The binder covered a patch on a RAMA domain-containing protein from Streptomycetaceae where a short strand and small helical segments lie among loops. The patch offered exposed backbone, a few nonpolar side chains, and charges of both signs. Against it lay a 64-residue minibinder with two helices.

Target sequence: MTVDDVTHTQITLLARAWDVTPGEAVRRLVDHFQHPSPAAAPSAPASNRVAVHAIYDGVHIPGLYDPATQALTITEGPAAGTYRTPSGAASAVLQALKPHVKPNRNGWGFWALDDSGELLQTLRRR

Starting binder: SNFKISKLEWRYLSNKLQDRFVERADRVLKRISKSEREYDRRMDRANDAFDDKLFALYKKIVKD

Structure prediction before any mutation:
Amino acid sequence: MTVDDVTHTQITLLARAWDVTPGEAVRRLVDHFQHPSPAAAPSAPASNRVAVHAIYDGVHIPGLYDPATQALTITEGPAAGTYRTPSGAASAVLQALKPHVKPNRNGWGFWALDDSGELLQTLRRR
Amino acid sequence: SNFKISKLEWRYLSNKLQDRFVERADRVLKRISKSEREYDRRMDRANDAFDDKLFALYKKIVKD
Repeated sequence: MTVDDVTHTQITLLARAWDVTPGEAVRRLVDHFQHPSPAAAPSAPASNRVAVHAIYDGVHIPGLYDPATQALTITEGPAAGTYRTPSGAASAVLQALKPHVKPNRNGWGFWALDDSGELLQTLRRR
Repeated sequence: SNFKISKLEWRYLSNKLQDRFVERADRVLKRISKSEREYDRRMDRANDAFDDKLFALYKKIVKD
């Protein structure tokens, strides 16, 4: 039941954000899944990219980080696409999952490495 | 002597802390900012400063 409780909370938050009933929020999610947004074309070479992910509102968001360019490609979901920075990718996730909240977010603490679980900040060059 | 949490626990904690921070900052900055450009610049600066604090906390309380 814990999975159902978390899912119910997420649906309730989405319904509140969209100003609709929980049932309508579910219907919109199903419609979105059936008609996914066009994915941005992959543009980065695969050989140097590091597998990363974010977890937001219980949703797992996979991505690929390019250390040479600092670009981050979200590989699945409504924010799929390639972003010039980890912060731009994080903002896109917030816009997709919480559109009523200002999407300002620092991506270096938002994304984590798949292999180690360390924050992407550990790879940041200043 | 040190209370430590897992990296996964940090992900849930930090998301909650950041969401609460942005919500509070939005209330203040929308009242005092004269334009959307000024609001965005102030919010980005505030987020960067808060993220520095979050990373300092991460280094203290998150286990390897």

All structures and binding effects described here were predicted by computer, and none was measured. Each variant was made from the best design so far, called the reference, and compared with it. A mutation was carried forward only where stated.

## Variant 1: V22S

V22, in the binder's first helix, only grazed the target's K102 and N104. Replacing it with serine was predicted to be very damaging. S22 held no steady contact, and on the other helix, binder D48 lost its hydrogen bond to target N106. Valine's nonpolar bulk may have helped seat the helices against this loop.

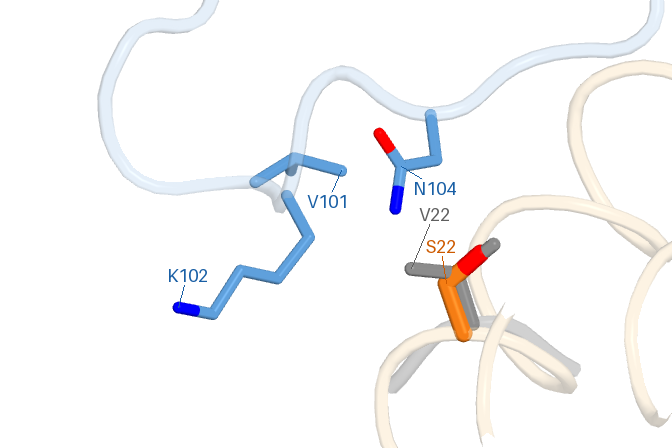
V22S near target V101, K102 and N104, with the old side chain in gray, the new one in orange and target residues in blue. These views use one predicted model apiece and draw its polar contacts as dashes; a bond that most other predictions lack is treated as absent in the text.

## Variant 2: V22Q

The same lightly touching valine became glutamine, which is longer and polar. The modelled interaction got weaker. Q22 hydrogen-bonded to target R105 and the N104 backbone, and binder E36 and D40 gained salt bridges to target K102. Yet binder D48 again let go of target N106, suggesting that both replacements disturbed an arrangement worth more than the added contacts.

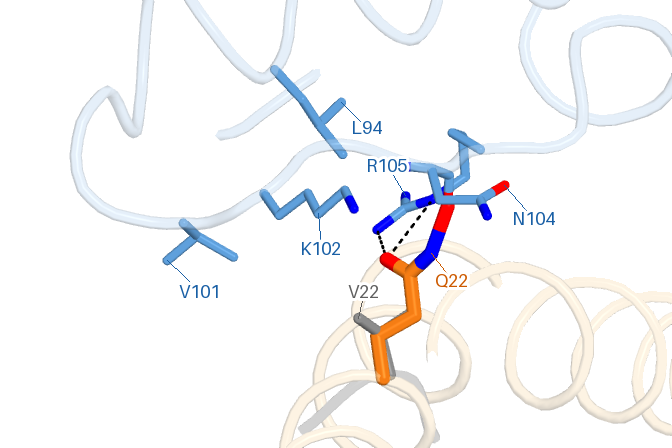
V22Q beside target K102, N104 and R105.

## Variant 3: F55Q

In the binder's second helix, F55 rested against target L119 and Q121. Glutamine here was predicted to be damaging. It stayed against Q121 but left L119, and binder Y58 lost its hydrogen bond to target E118. A polar amide was probably a poor substitute for a broad ring next to leucine.

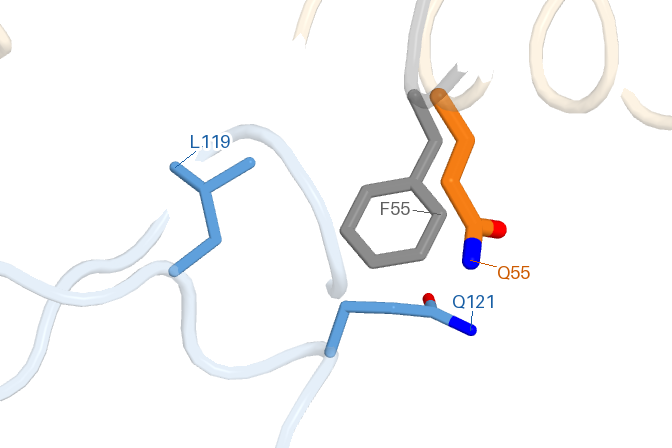
F55Q with target L119 and Q121.

## Variant 4: W10F

Binder W10, in the first helix, brushed target L119. Shrinking it to phenylalanine weakened the modelled interaction. F10 made similarly faint contact, while the binder shifted on the target. The larger ring may have helped set the binder's position, but the local contacts did not explain the loss.

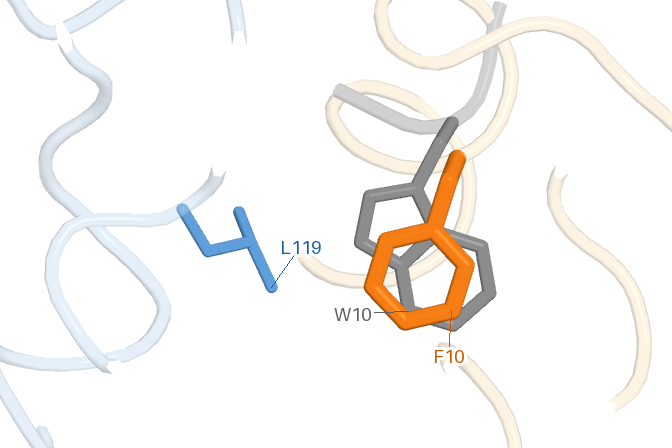
W10F next to target L119.

## Variant 5: S14N

S14, in the binder's first helix, had no lasting contact with the target. Its mutation to asparagine was predicted to be advantageous. N14 formed a hydrogen bond to the backbone of target G109, in a short helix, probably because the longer side chain spanned a gap that serine could not. S14N became part of the reference.

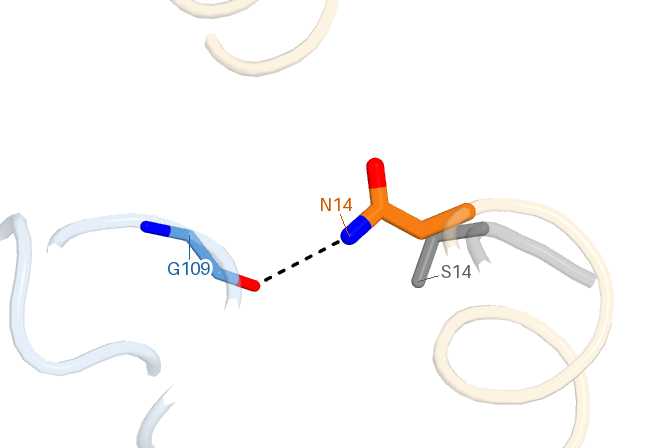
S14N facing target G109.

## Variant 6: L8Y

Tyrosine replaced L8, a first-helix residue that just reached I55 on the target's strand. The result was a weaker modelled interaction. Y8 made fuller contact with I55, but binder R11 lost its hydrogen bond to the backbone of target F110. The bulky ring may have gained its packing at a neighbor's expense.

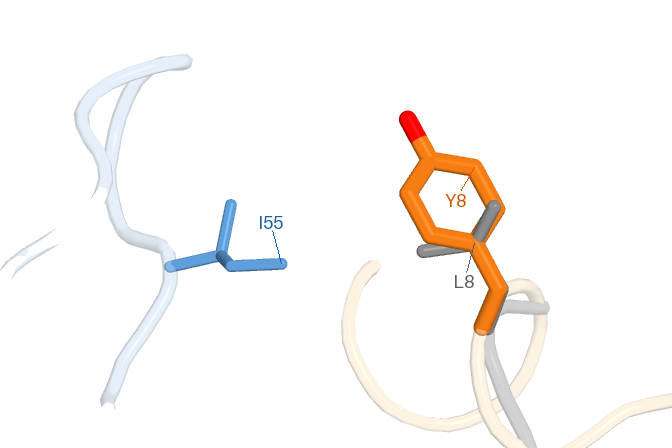
L8Y beside target I55.

## Variant 7: K7R

From the first helix, binder K7 met a target loop, hydrogen-bonding to the S116 backbone, lying against G117 and forming a salt bridge with E118. Arginine, which keeps the positive charge, was predicted to be damaging. R7 retained all those interactions and added packing against E118, so the contacts gave no clear reason.

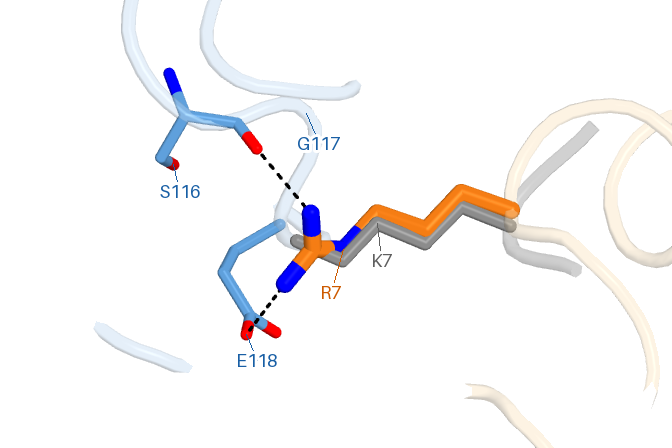
K7R at target S116, G117 and E118.

## Variant 8: Y58M

Y58, in the binder's second helix, hydrogen-bonded to target E118 and leaned on L119. With methionine in its place, the modelled interaction got much weaker. The binder could not be placed with confidence, leaving its new contacts unknown. A flexible chain may have lacked the support of a flat, rigid ring.

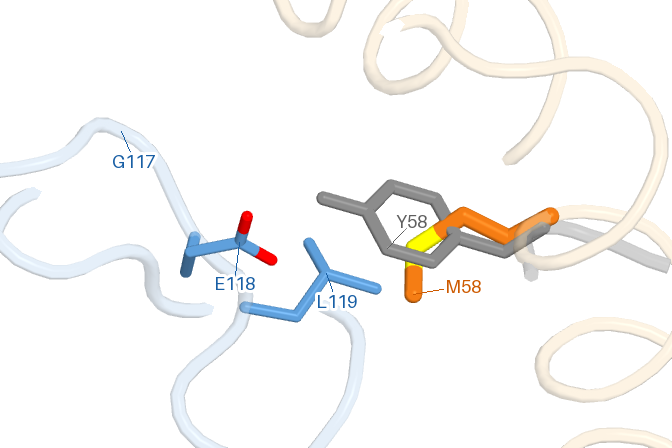
Y58M, with the variant overlaid on the earlier design's pose, near target G117, E118 and L119.

## Variant 9: D51N

Binder D51 sat against target N106 from the second helix. Asparagine, similar in shape but uncharged, was predicted to be highly advantageous. N51 kept that packing and hydrogen-bonded to target N106 and Q121. Nearby, binder D48 gained salt bridges to target R124 and R126, and binder D52 gained a hydrogen bond to target Q121.

An amide can donate hydrogen bonds as well as accept them, whereas a charged carboxylate only accepts. That difference plausibly let the surrounding polar network settle into place. D51N joined S14N in the reference.

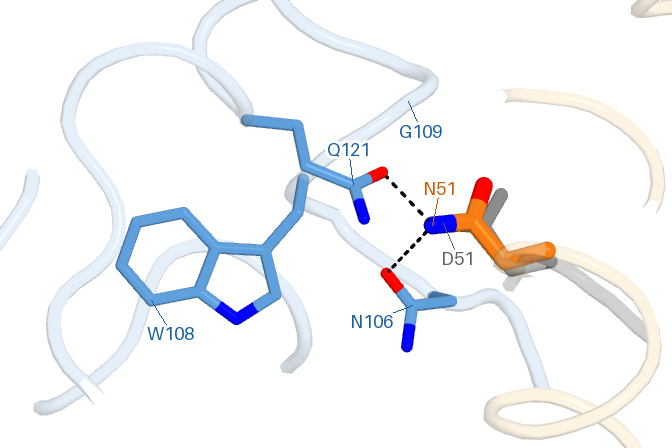
D51N among target N106, W108, G109 and Q121.

## Variant 10: F55Q

In the updated reference, binder F55 contacted target T122 as well as L119 and Q121. Glutamine was tried again, and this time was predicted to be severely damaging. Q55 kept only Q121, the binder moved, and its R11 lost the hydrogen bond to the target's H53 backbone. In both backgrounds, the ring seemed to support contacts beyond its own.

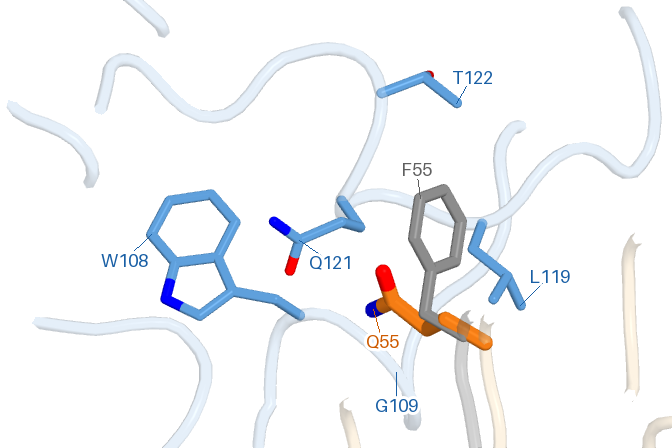
F55Q with target L119, Q121 and T122.

## Variant 11: R11D

R11, in the binder's first helix, hydrogen-bonded to the backbones of target H53 and F110 and to the H53 side chain. Reversing its charge with aspartate made the modelled interaction far weaker. D11 lay against target I55 instead. The binder shifted and found some new contacts, but its K7 lost the bonds to target S116 and E118, and its Y58 the bond to E118. Aspartate was probably too short, and unable to replace arginine as a hydrogen bond donor.

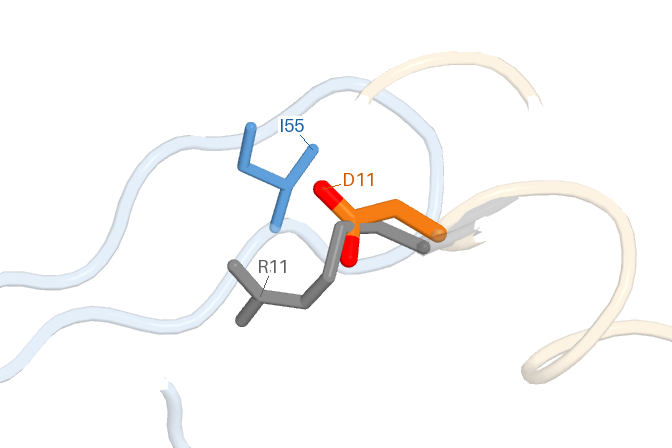
R11D near target I55, with the old binder overlaid on the new pose.

## Variant 12: D52Q

On the second helix, binder D52 made a hydrogen bond to target Q121 and a salt bridge to R126. A change to glutamine was predicted to do substantial damage. Q52 found no stable partner, the binder shifted, and its D48 also lost the salt bridge to R126. Negative charge, dispensable at position 51, appeared to matter here.

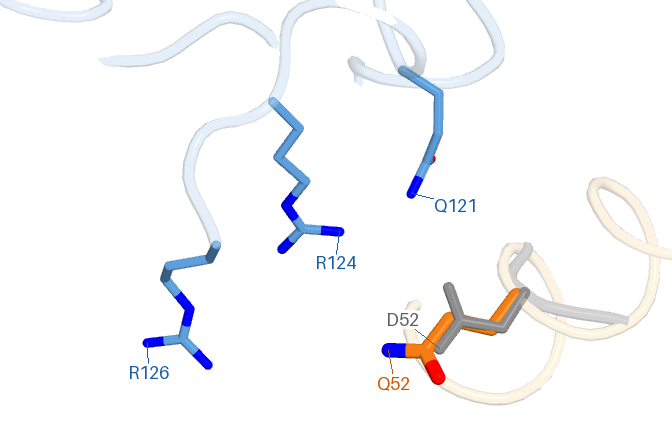
D52Q with target Q121, R124 and R126.

## Variant 13: Y58F

Phenylalanine removed just the hydroxyl from binder Y58, the residue that bonded to target E118 and rested on L119. The mutation was predicted to be tolerated, with little net change, and the reference kept tyrosine. F58 lost the hydrogen bond but stayed against L119 despite a shift in pose. Together with the methionine result, this suggested that the ring mattered more than the hydroxyl.

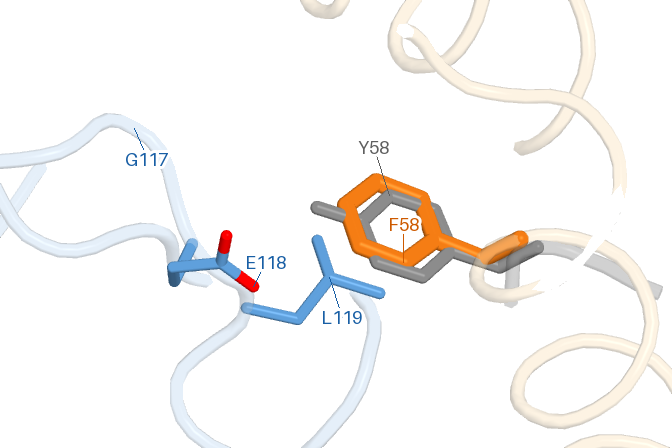
Y58F beside target G117, E118 and L119.

## Variant 14: R11F

Binder R11, with its hydrogen bonds to target H53 and F110, was next exchanged for phenylalanine. This weakened the modelled interaction. F11 settled against target A54 and A112, but nonpolar packing apparently could not repay the loss of arginine's polar bonds.

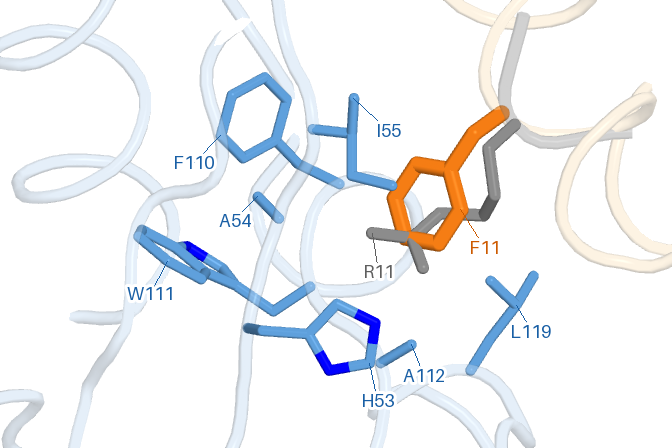
R11F among target H53, A54, F110 and A112.

## Variant 15: K7Q

Glutamine removed the charge from binder K7, the partner of target S116, G117 and E118. The predicted damage was large. Q7 lay against G117 and E118 without the salt bridge or the bond to S116. Binder R11 lost its bond to target F110, and binder Y58 traded its bond to target E118 for one to the L119 backbone. Positive charge probably mattered, although the arginine variant implied that charge alone was not enough.

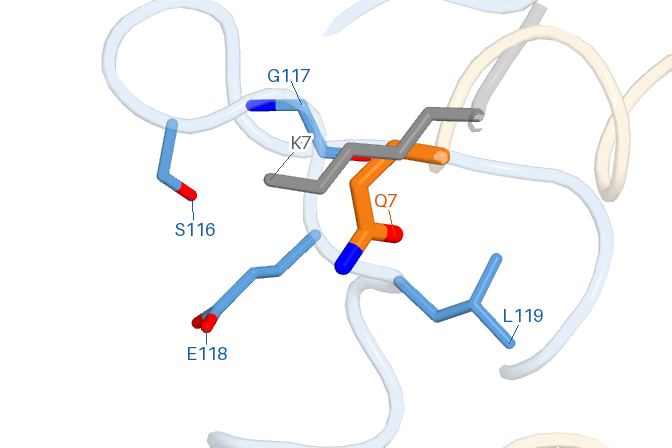
K7Q at target S116, G117, E118 and L119.

## Variant 16: N15D

N15, in the binder's first helix, hydrogen-bonded to the backbone of target I55 and rested against Y56. With aspartate there, the modelled interaction became weaker. D15 still touched Y56 but lost the backbone bond, most likely because that bond needed the amide as a donor.

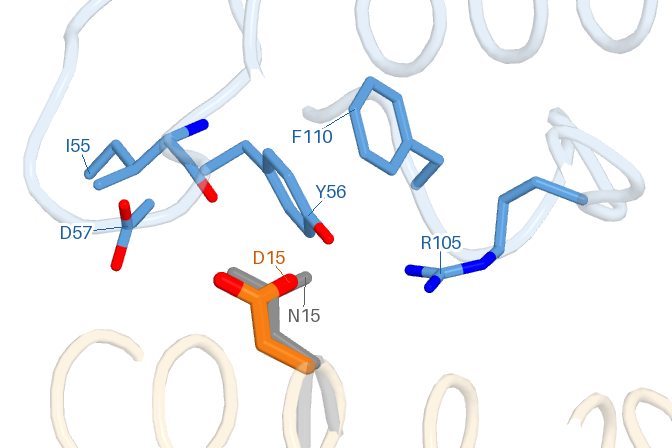
N15D near target I55, Y56 and D57.

## Variant 17: N47H

From the second helix, binder N47 skimmed the target loop at N104, R105 and N106. Histidine was predicted to be strongly damaging. H47 packed against N104 and R105, and binder V22 against target K102, but binder D48 lost its bonds to target N106, R124 and R126. Making room for the ring may have pulled that network apart.

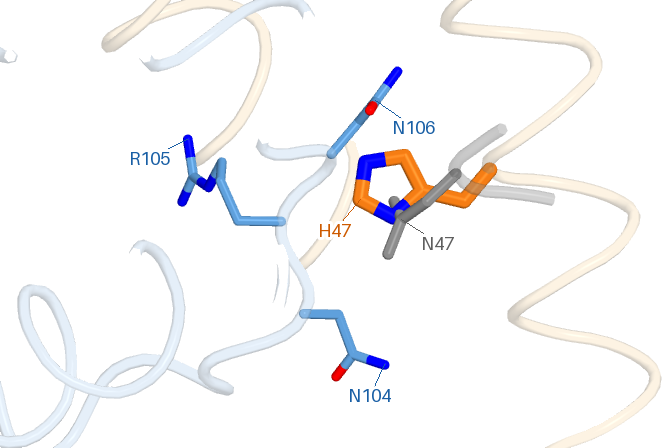
N47H along target N104, R105 and N106.

## Variant 18: D48Y

Binder D48 itself, hydrogen-bonded to target N106 and paired with R124 and R126, was mutated to tyrosine. The modelled interaction weakened sharply. Y48 made only glancing contact with target S87, N106, W108 and R124. Along the second helix, N51 lost its hydrogen bond to target N106, D52 its salt bridge to target R126, and F55 its contact with target T122. Binder D64 also came near the like-charged target E118. A small acid seemed to hold this region together in a way that a large neutral ring could not.

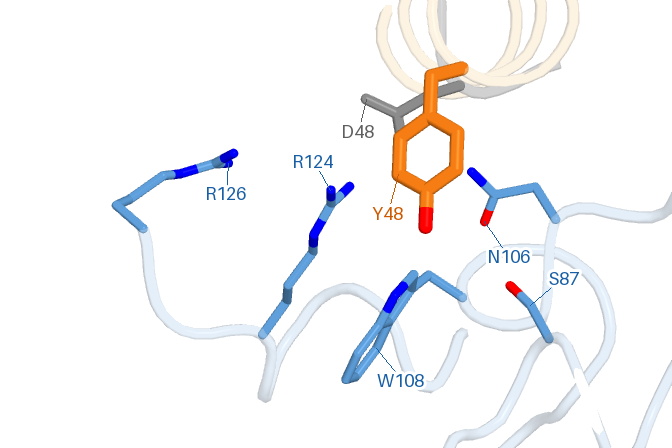
D48Y among target S87, N106, W108, R124 and R126.

## Variant 19: R11Q

Glutamine, which can also donate hydrogen bonds, took the place of binder R11 opposite target H53 and F110. It was predicted to be damaging. Q11 only brushed those residues and target A54, I55 and A112. All the substitutions at this position pointed to a need for arginine's combination of reach and donor groups, and perhaps its charge.

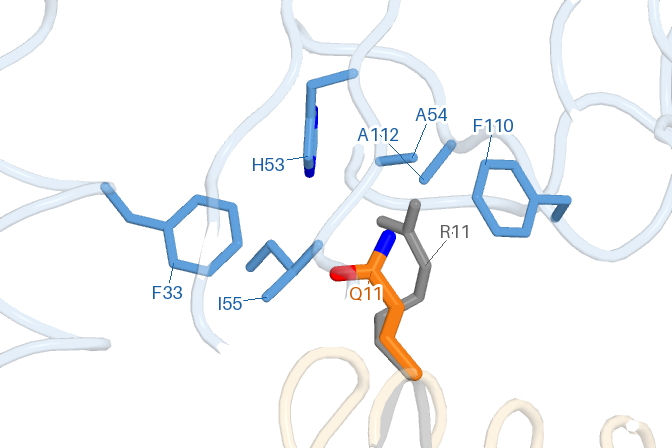
R11Q near target H53, A54, I55, F110 and A112, with the old binder overlaid on the new pose.

## The resulting design

The best design carried S14N and D51N. Its modelled interaction was much stronger than that of the starting binder, and its interface was predicted with confidence.

Final binder: SNFKISKLEWRYLNNKLQDRFVERADRVLKRISKSEREYDRRMDRANDAFNDKLFALYKKIVKD

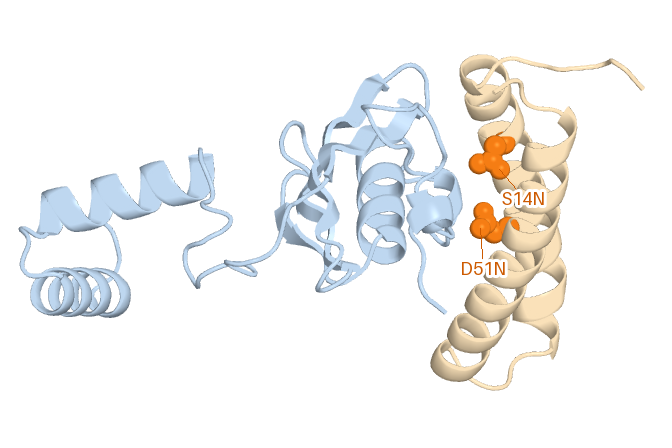
The whole final complex, with the target in pale blue, the binder in pale orange and the side chains changed by S14N and D51N as orange spheres.

## What this target wants from a binder

On the binder's first helix, the predictions favored side chains that reached exposed target backbone: arginine at 11 for H53 and F110, asparagine at 14 for G109, and asparagine at 15 for I55. At position 7, lysine suited the target's S116 to E118 loop better than either arginine or glutamine.

On the second helix, they favored a neutral amide at 51, linking target N106 and Q121, with aspartates at 48 and 52 facing the target's arginines. Aromatic rings at 55 and 58 covered target L119, and either tyrosine or phenylalanine served at 58.

The predictions argued against aspartate at binder positions 11, 15 and 51, larger rings in place of L8 or N47, and giving up the acids or aromatics above. Lightly touching binder residues such as W10 and V22 were also best left alone among the options tried. A new contact was generally a poor trade when it cost the hydrogen bonds made by binder R11 or D48.